The target is a DUF4367 domain-containing protein from Bacillota.

Target sequence: MIVKDQEKLNDYTCFKVILPQYLPEGYEFDRAEFYKGENGVVKDSKYIDLYFVNKETGKQIFMQQRFADEETAYSMSTGDKIEKVKINGVDAVISDGGNIDWENNGVLYSMHMHGKDISRSEIIKAAESVK

Starting minibinder: QIYRMSKGNGHIPFPPTLNDPEVQEDFIRSFRNMTPEERALLAANFEAYIAYLKRNRPDVPPEKIAALEALLAELREILAQ

Here is the predicted structure of the unmutated complex.
């Protein structure tokens, strides 16, 4: 299910969806995607997939938010270099491949900023703007 | 490298942009930089993700599933090296 109205995202989740207030230049909210339940209805979803698109380049930033519990928590593997950083006072993991992952207020955040033009400082700024 | 975002059995948040050739190239490069043990774990998690999509996401187009399966086959060829 695709939702383009960012004002309606919380109608479908069991948690509060918080969009980044900062994105790199040219990127804007494009859509959210939800997994359909067994009955084809999306209600109280533990997941939301968010897409931010640069209309000039067609490049995308992907973000997933999850209600944090034993069903949703994950392990990550990467061949990229990782580093622990603070995002709004909580520990986060950032990779030199453009990924950043953190947990805050019972929500798991995973943001994938694919592109050589997106700096480490821009990734951190976008993540810190989710508050 | 392996890191955990809490104790749980959740699927890795593989980006849906893996169908983009530029994203795939970076993903494969990252995979080649892993240890054999890390590669085996990621390939197993990626296979489990595809199985989850087939079982729980009938709205995913078959051509997207086929593309993910082709990528898994490539990862397995690298793993066998």
């Amino acid at each position: 299910m695709i939702v383009k109205d960012q004002e309606k995202l919380n109608d479908y989740t069991c948690f509060k969806v918080i969009l980044p207030q900062y994105l790199p230049e040219g990127y804007e909210f494009d859509r959210a995607e939800f997994y359909k339940g067994e009955n084809g209805v999306v209600k109280d979803s533990k997941y939301i997939d968010l897409y931010f698109v640069n209309k000039e380049t067609g490049k995308q930033i992907f973000m997933q938010q999850r209600f944090a519990d034993e069903e949703t928590a994950y392990s990550m593997s990467t061949g990229d270099k990782i580093e622990k950083v603070k995002i709004n006072g909580v520990d986060a993991v950032i990779s030199d491949g453009g990924n950043i992952d953190w947990e805050n207020n019972g929500v798991l955040y995973s943001m994938h900023m694919h592109g050589k033009d997106i700096s480490r400082s821009e990734i951190i700024k976008a993540a810190e703007s989710v508050k | 490298q392996i890191y955990r975002m809490s104790k749980g059995n959740g699927h890795i948040p593989f980006p849906p942009t893996l169908n983009d050739p530029e994203v795939q190239e970076d993903f494969i490069r990252s995979f080649r930089n892993m240890t054999p043990e890390e590669r085996a774990l990621l390939a197993a998690n990626f296979e489990a993700y595809i199985a989850y999509l087939k079982r729980n996401r009938p709205d995913v187009p078959p051509e997207k599933i086929a593309a993910l399966e082709a990528l898994l086959a490539e990862l397995r060829e690298i793993l066998a090296q």

Every structure and binding effect described here is computed, and none has been measured.

## Variant 1: strand and first helix

What does I2F+E22R do to the starting binder, our first template (the best design so far)?

Result: Predicted affinity falls, and the template stays. Binder I2 only grazes target M76 and S77, and binder E22 only grazes target H114. With an aromatic ring and a reversed charge in their places, the variant cannot be positioned reliably, so contacts cannot show which swap matters.

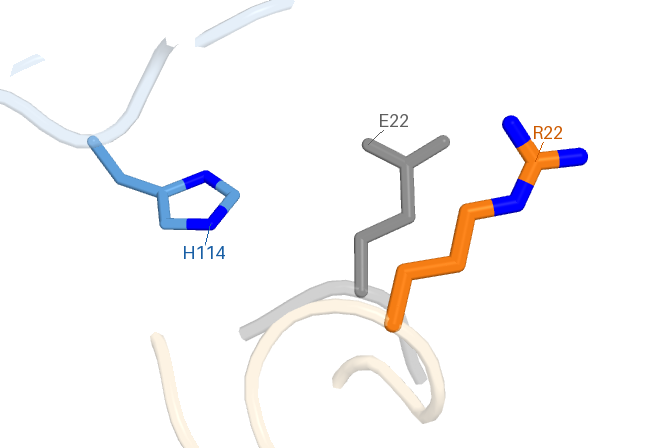
E22R near target H114, with the variant laid onto the earlier pose; old side chains are gray, new ones orange and target residues blue. In every panel, a dashed line is a polar contact in that particular model; the text goes by what most predictions agree on, which may be fewer bonds.

## Variant 2: strand, loop and second helix

How does M5F+P16F+L41N fare?

Result: It is expected to hurt and is dropped. In the template, binder M5 nestles against target Y74, D101 and W102, binder P16 rests on target Y51 and F62, and binder L41 skims target S77. Phenylalanine may be too bulky for sites that suit methionine and proline, but the variant's placement is too uncertain to tell.

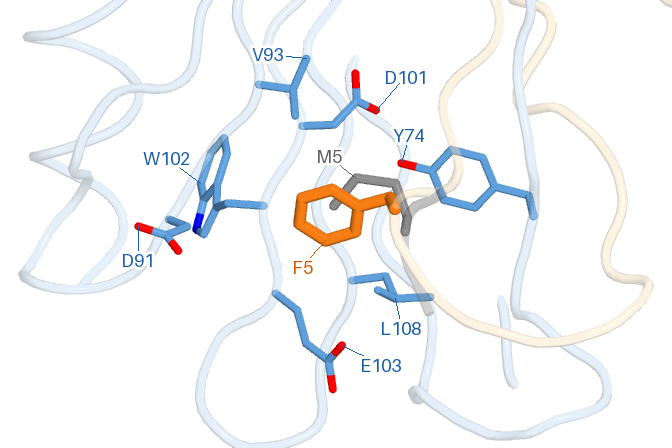
M5F among target Y74, D101, W102 and neighbouring residues.

## Variant 3: the long loop

What if the loop after the binder's strand takes H11V+P13Y+P16M?

Result: Predicted binding weakens, so the template stands. Binder H11 makes a backbone hydrogen bond to target R66, and binder P13 lies against target R66, Y74, M76 and S110. Replacing both P13 and P16 may loosen a loop that their rings hold in shape, though there is no dependable model of this complex to check.

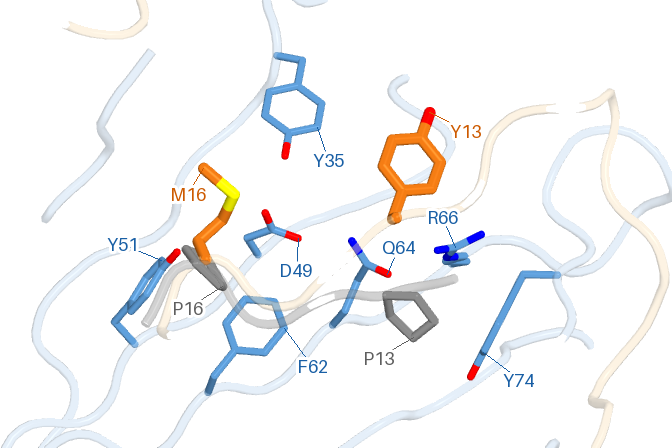
P13Y and P16M with target Y51, F62, R66, Y74 and nearby residues.

## Variant 4: positions 12 and 42

What follows from I12F+L42H, in the loop and second helix?

Result: Predicted affinity rises, and both swaps enter the template. Binder F12 leans on target M76, as isoleucine did. Where L42 hardly reached target S77, H42 hydrogen-bonds to its side chain and backbone, while binder M34 loses touch with it. Giving that serine a polar partner plausibly helps, although neither swap is tested alone.

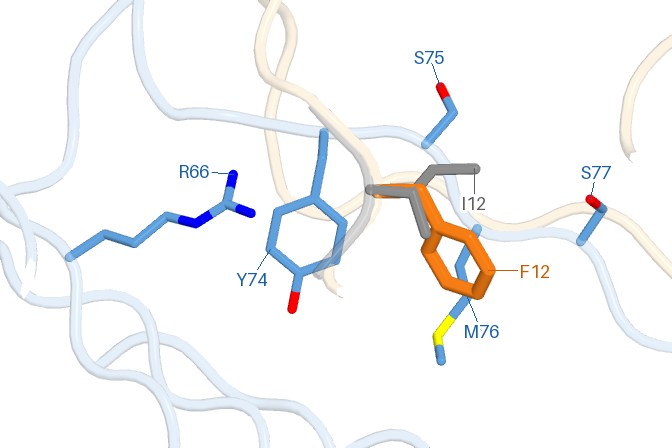
I12F beside target S75, M76 and S77.

## Variant 5: positions 1 and 23

Does Q1F+V23I, in the strand and first helix, change anything?

Result: Predicted affinity holds level, and the template is kept. Like glutamine, binder F1 pairs its backbone with target T78 and touches target I82. Binder I23 meets target H114, as valine did. The extra hydrophobic bulk seems to find nothing new to cover.

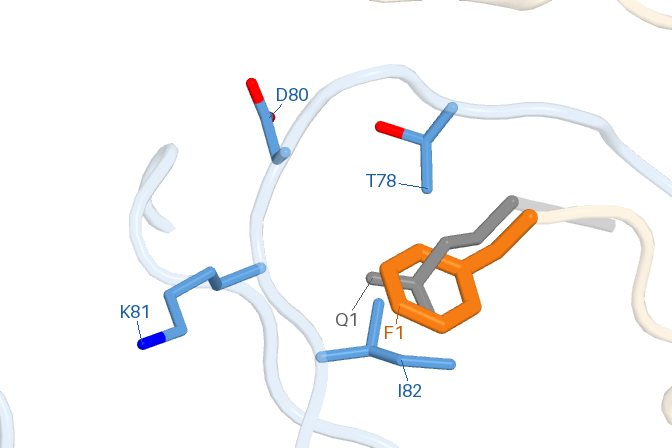
Q1F near target T78 and I82.

## Variant 6: positions 8 and 22

How do two modest swaps, G8S+E22D, turn out?

Result: They are expected to hurt, and neither is kept. Binder E22 forms a salt bridge with target K59 in the current template, and the shorter D22 preserves it. In the loop, G8 only brushed target E70 and A73. S8 reaches target Y74, but binder N9 loses its backbone bond to target E70. The loop may need glycine's freedom here.

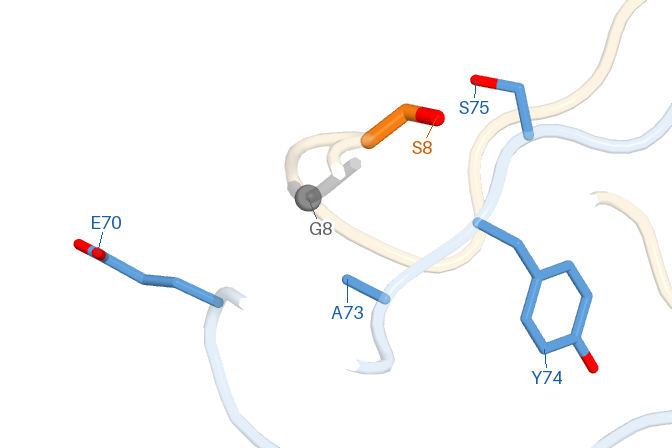
G8S near target E70, A73 and Y74.

## Variant 7: loop and end of the second helix

What is the effect of H11P+N56K+R57S?

Result: Predicted binding strengthens, making this the template. Binder P11 retains the backbone bond to target R66 and adds contact with the ring of target Y47. Binder K56 lies against target Y35, whereas asparagine only skimmed target K36. S57 gives up arginine's salt bridge to target E33 and most of its contact with Y35. A stiffer loop and new aromatic contacts may outweigh that loss, but the credit cannot be divided.

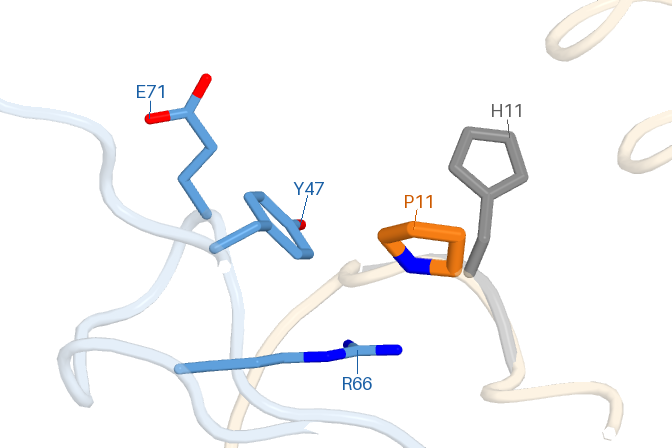
H11P with target Y47, R66 and E71.

## Variant 8: positions 6 and 12

Where does S6G+F12M, both in the loop, take the design?

Result: The pair is expected to help and joins the template. Binder position 6 makes only glancing contact with target A73 and E103, as serine or glycine. Binder M12 covers target M76 and S77 but, unlike F12, not S75. Binder I2 gains contact with target S77 and binder E22 with target H114, while some loop backbone bonds disappear. Added flexibility may let the binder settle better, though the contacts give no clear explanation.

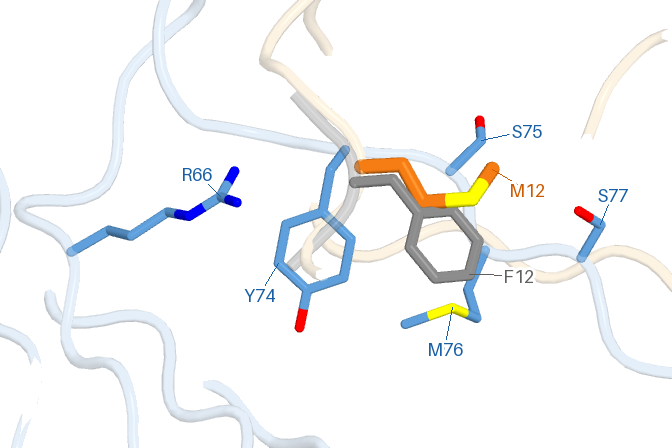
F12M beside target S75, M76 and S77.

## Variant 9: charges on the first helix

What happens when D26N+R29Q replaces two charges with amides?

Result: Predicted affinity barely moves, and the template stays. Binder N26 loses aspartate's hydrogen bond and close contact with target H114. Position 29 has no lasting partner in either template or variant. Binder S30 gains hydrogen bonds to target D80, so either these compensate or the H114 bond contributes little.

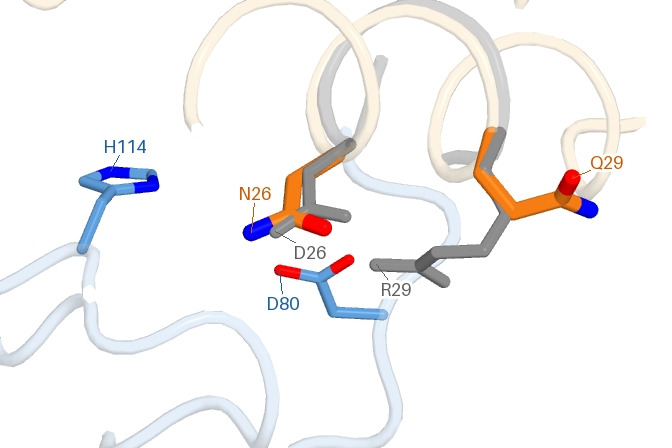
D26N and R29Q with target D80 and H114.

## Variant 10: loop and both helices

How does the binder respond to G10S+V23E+L53P?

Result: Predicted affinity drops, and the variant is set aside. Binder S10 keeps glycine's backbone bond to target A73, touches target T72 and hydrogen-bonds to target Y47 and R66. Binder E23 still meets target H114 and adds a hydrogen bond to target H112. However, binder P53 loses leucine's contact with target Y35, as does binder K56. Proline may distort the second helix, though the other swaps could also carry a cost.

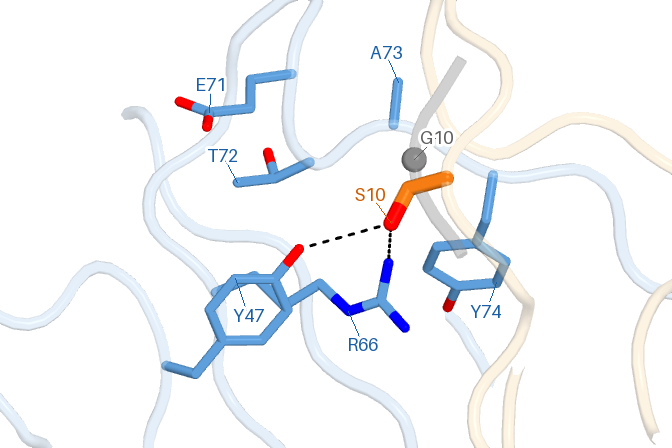
G10S among target Y47, R66, T72 and A73.

## Variant 11: positions 9 and 10

And if the same serine comes with a neighbouring swap, as N9V+G10S?

Result: This is expected to hurt, leaving the template in place. Binder S10 again bonds to target Y47 and R66, but V9 lacks asparagine's backbone bond to target E70, and binder P13 shifts off target M76. Both G10S variants lose that E70 bond, so serine may reshape the loop unfavourably, although it is never tested alone. New hydrogen bonds do not guarantee a predicted gain.

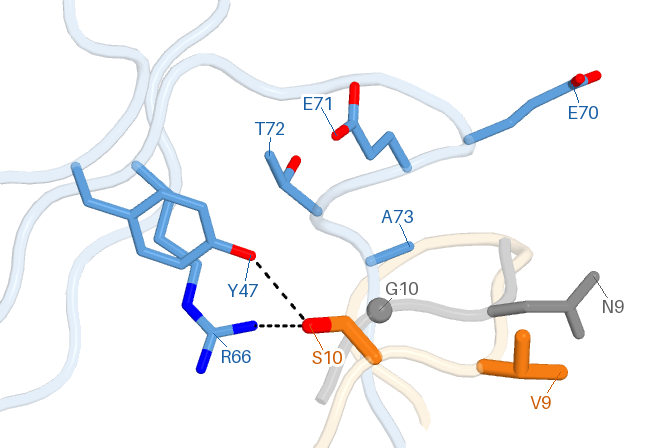
G10S and N9V near target Y47, R66, E70 and A73.

## Variant 12: positions 11, 42 and 56

What does P11G+H42L+K56E do at three previously changed positions?

Result: Predicted affinity falls sharply, and the swaps are discarded. Binder G11 loses proline's contacts with target Y47 and R66. Binder L42 touches target S77 but cannot replace histidine's hydrogen bonds. Binder E56 loses lysine's contact with target Y35 and its backbone bond to target K36. With several separate patches weakened together, no single swap can be blamed.

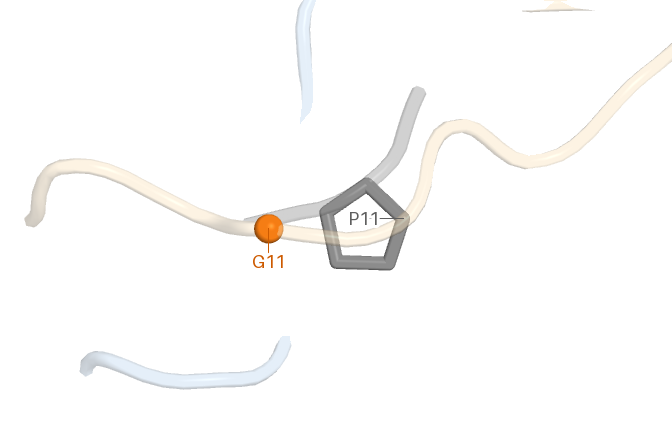
P11G, with the old binder laid onto the new pose and no target residue close enough to draw.

## Variant 13: positions 11 and 56

How does P11Q+K56D compare with the template?

Result: Predicted binding is about the same, so nothing is carried forward. Binder Q11 loses the contact with target Y47 but keeps the backbone bond to target R66. Binder D56 holds on to target Y35 and K36 and also touches G37. Neither proline at 11 nor a positive charge at 56 appears essential, perhaps because the backbone bonds survive.

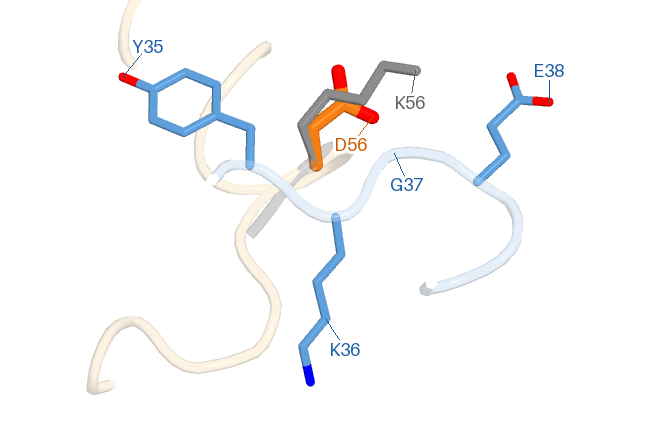
K56D beside target Y35, K36 and G37.

## Variant 14: positions 9 and 56

What comes of N9Y+K56E?

Result: Predicted affinity is essentially unchanged, as is the template. Binder Y9 preserves the backbone bond to target E70 and lies against target E70 and E71. Binder E56 stays on target Y35 and pairs its backbone with target K36 and G37. Since K56E is tolerated here, the large predicted loss in variant 12 probably owes more to P11G, H42L or the combination.

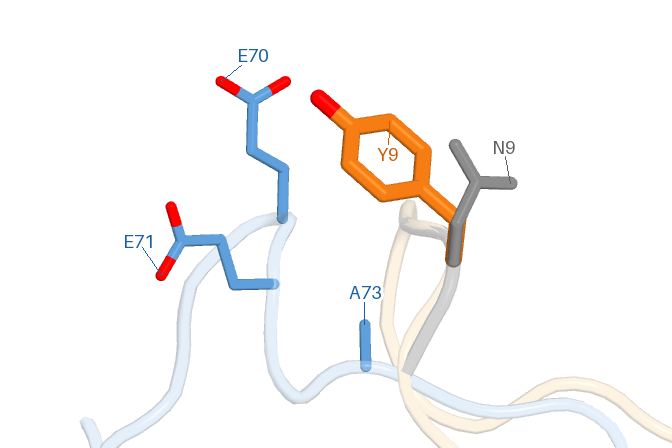
N9Y near target E70, E71 and A73.

## Variant 15: along the strand

What if the binder's strand and the residue just after it take I2R+R4K+G6D?

Result: The set is expected to hurt and is not kept. Binder R2 touches target S77 as isoleucine did, and K4, like arginine, only skims target Y74 and S75. Binder D6 brings a negative charge close to target E103, where glycine had none. Repulsion is a plausible cause, though binder L53 also loses contact with target Y35.

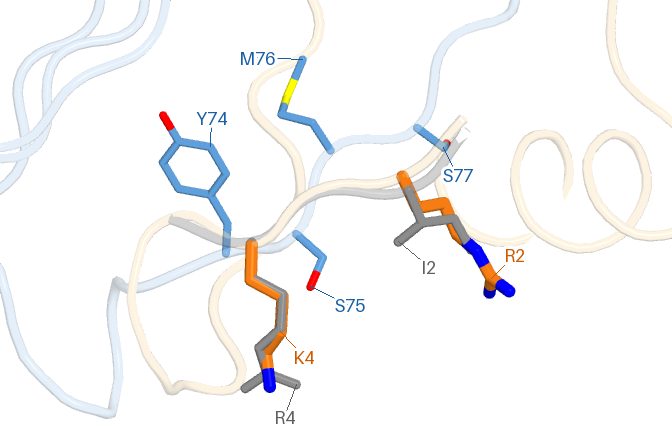
I2R and R4K alongside target Y74, S75, M76 and S77.

## Variant 16: positions 8 and 26

How does G8R+D26L play out?

Result: Predicted binding weakens greatly, and the template remains. Binder R8 finds no firm partner, and binder N9 loses its backbone pairing with target E70, as it did with G8S. Binder L26 gives up aspartate's hydrogen bond and close contact with target H114. Variant 9 lost those at no predicted net cost, so suspicion falls on the missing glycine or on leucine being poorly suited to a polar site.

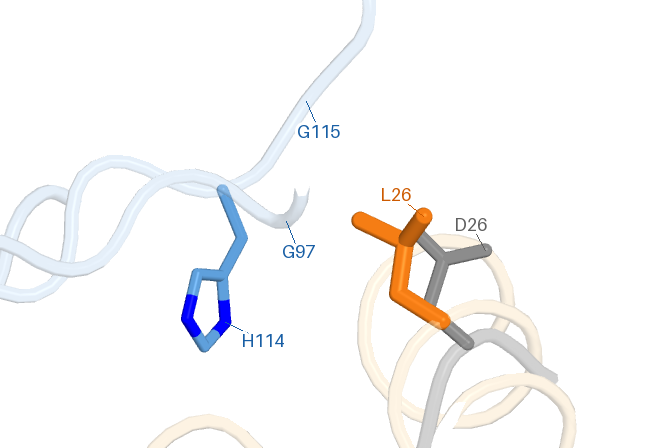
D26L near target G97, H114 and G115.

## Variant 17: strand and end of the first helix

What should we expect from I2L+N33Y+M34Q?

Result: Predicted affinity takes a large fall, so these swaps are dropped. Binder L2 and Y33 keep their predecessors' contacts with target S77 and G79, respectively. Binder Q34 still touches target T78 and adds hydrogen bonds to target S77 and the T78 backbone, while binder K56 leaves target Y35. The contacts do not explain so large a loss; burying a polar amide in place of methionine may contribute.

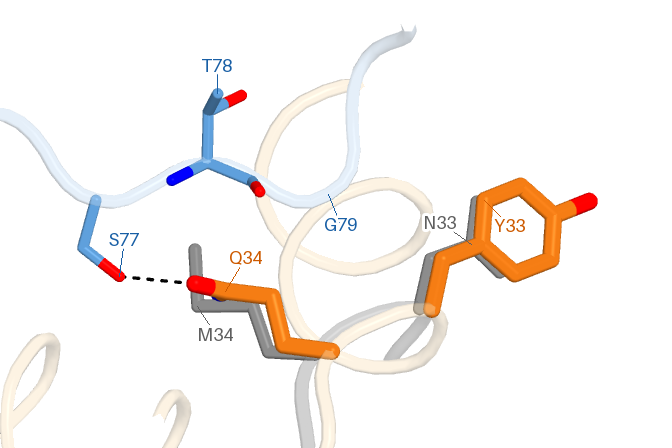
M34Q and N33Y with target S77, T78 and G79.

## Variant 18: positions 8, 33 and 42

What is the outcome of G8S+N33R+H42R?

Result: It is expected to hurt severely, and the template stands. Binder R42 keeps histidine's bond to the backbone of target S77 but not to its side chain. Binder R33 meets target G79 as asparagine did. Binder S8 bonds to the backbone of target E70, while binder N9 again loses its pairing there. Contacts with target H112 and Y35 also recede, suggesting a wider disturbance that cannot be pinned on one swap.

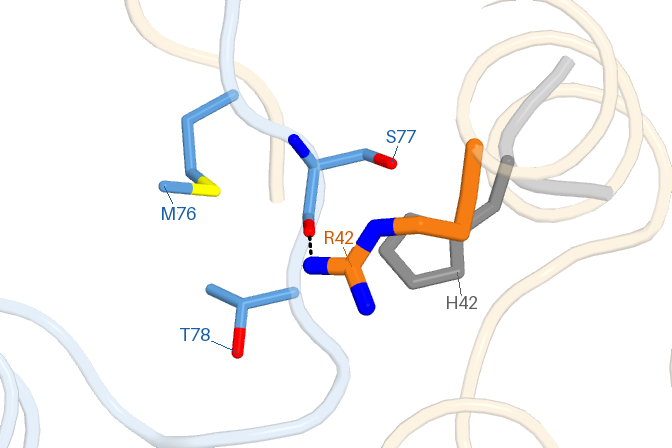
H42R beside target M76, S77 and T78.

## The design and its target

The best design is variant 8, which carries S6G+H11P+I12M+L42H+N56K+R57S. Its predicted affinity is far above that of the start, and its interface is modelled with confidence.

Final sequence: QIYRMGKGNGPMPFPPTLNDPEVQEDFIRSFRNMTPEERALHAANFEAYIAYLKRKSPDVPPEKIAALEALLAELREILAQ

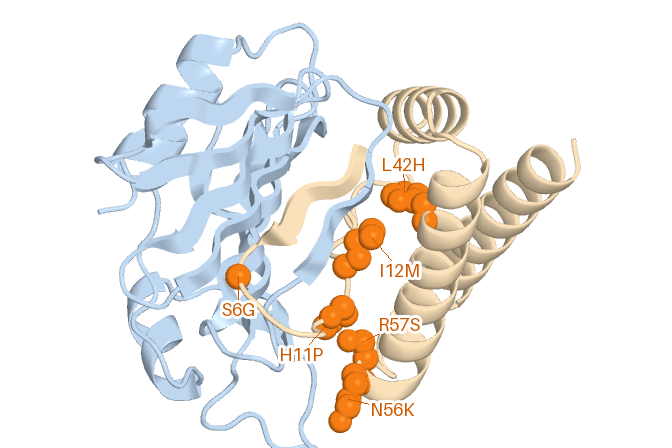
The whole final complex, with the target pale blue, the binder pale orange and side chains that differ from the start as orange spheres.

The predictions favor a binder strand that pairs through its backbone, at positions 1, 3 and 5, with target T78, M76 and Y74. Binder Y3 covers target M76, I82 and V93 and hydrogen-bonds to D101, while flexible M5 fits against target Y74 and W102.

In the loop, they favor glycine at binder positions 6, 8 and 10, with backbone bonds from 9, 10 and 11 to target E70, A73 and R66. Methionine suits position 12, over target M76 and S77, and compact prolines at 13, 15 and 16 cover target Y74, H112, Y51 and F62.

Further along, the favored binder offers acidic residues at 20 and 22 to target K59, a small hydrophobic residue at 23 and a small polar one at 26 to target H114, and S30, N33 and M34 to target T78 and G79. Binder H42 supplies hydrogen bonds to target S77, and binder positions 52, 53 and 56 gather around target Y35, with either charge tolerated at 56.

The predictions discourage replacing the loop glycines or P13 and P16, placing an acid near target E103, putting proline at 53, enlarging N33 and giving up H42. Each warning rests on swaps made in combination, so it marks a risk rather than a proven cause.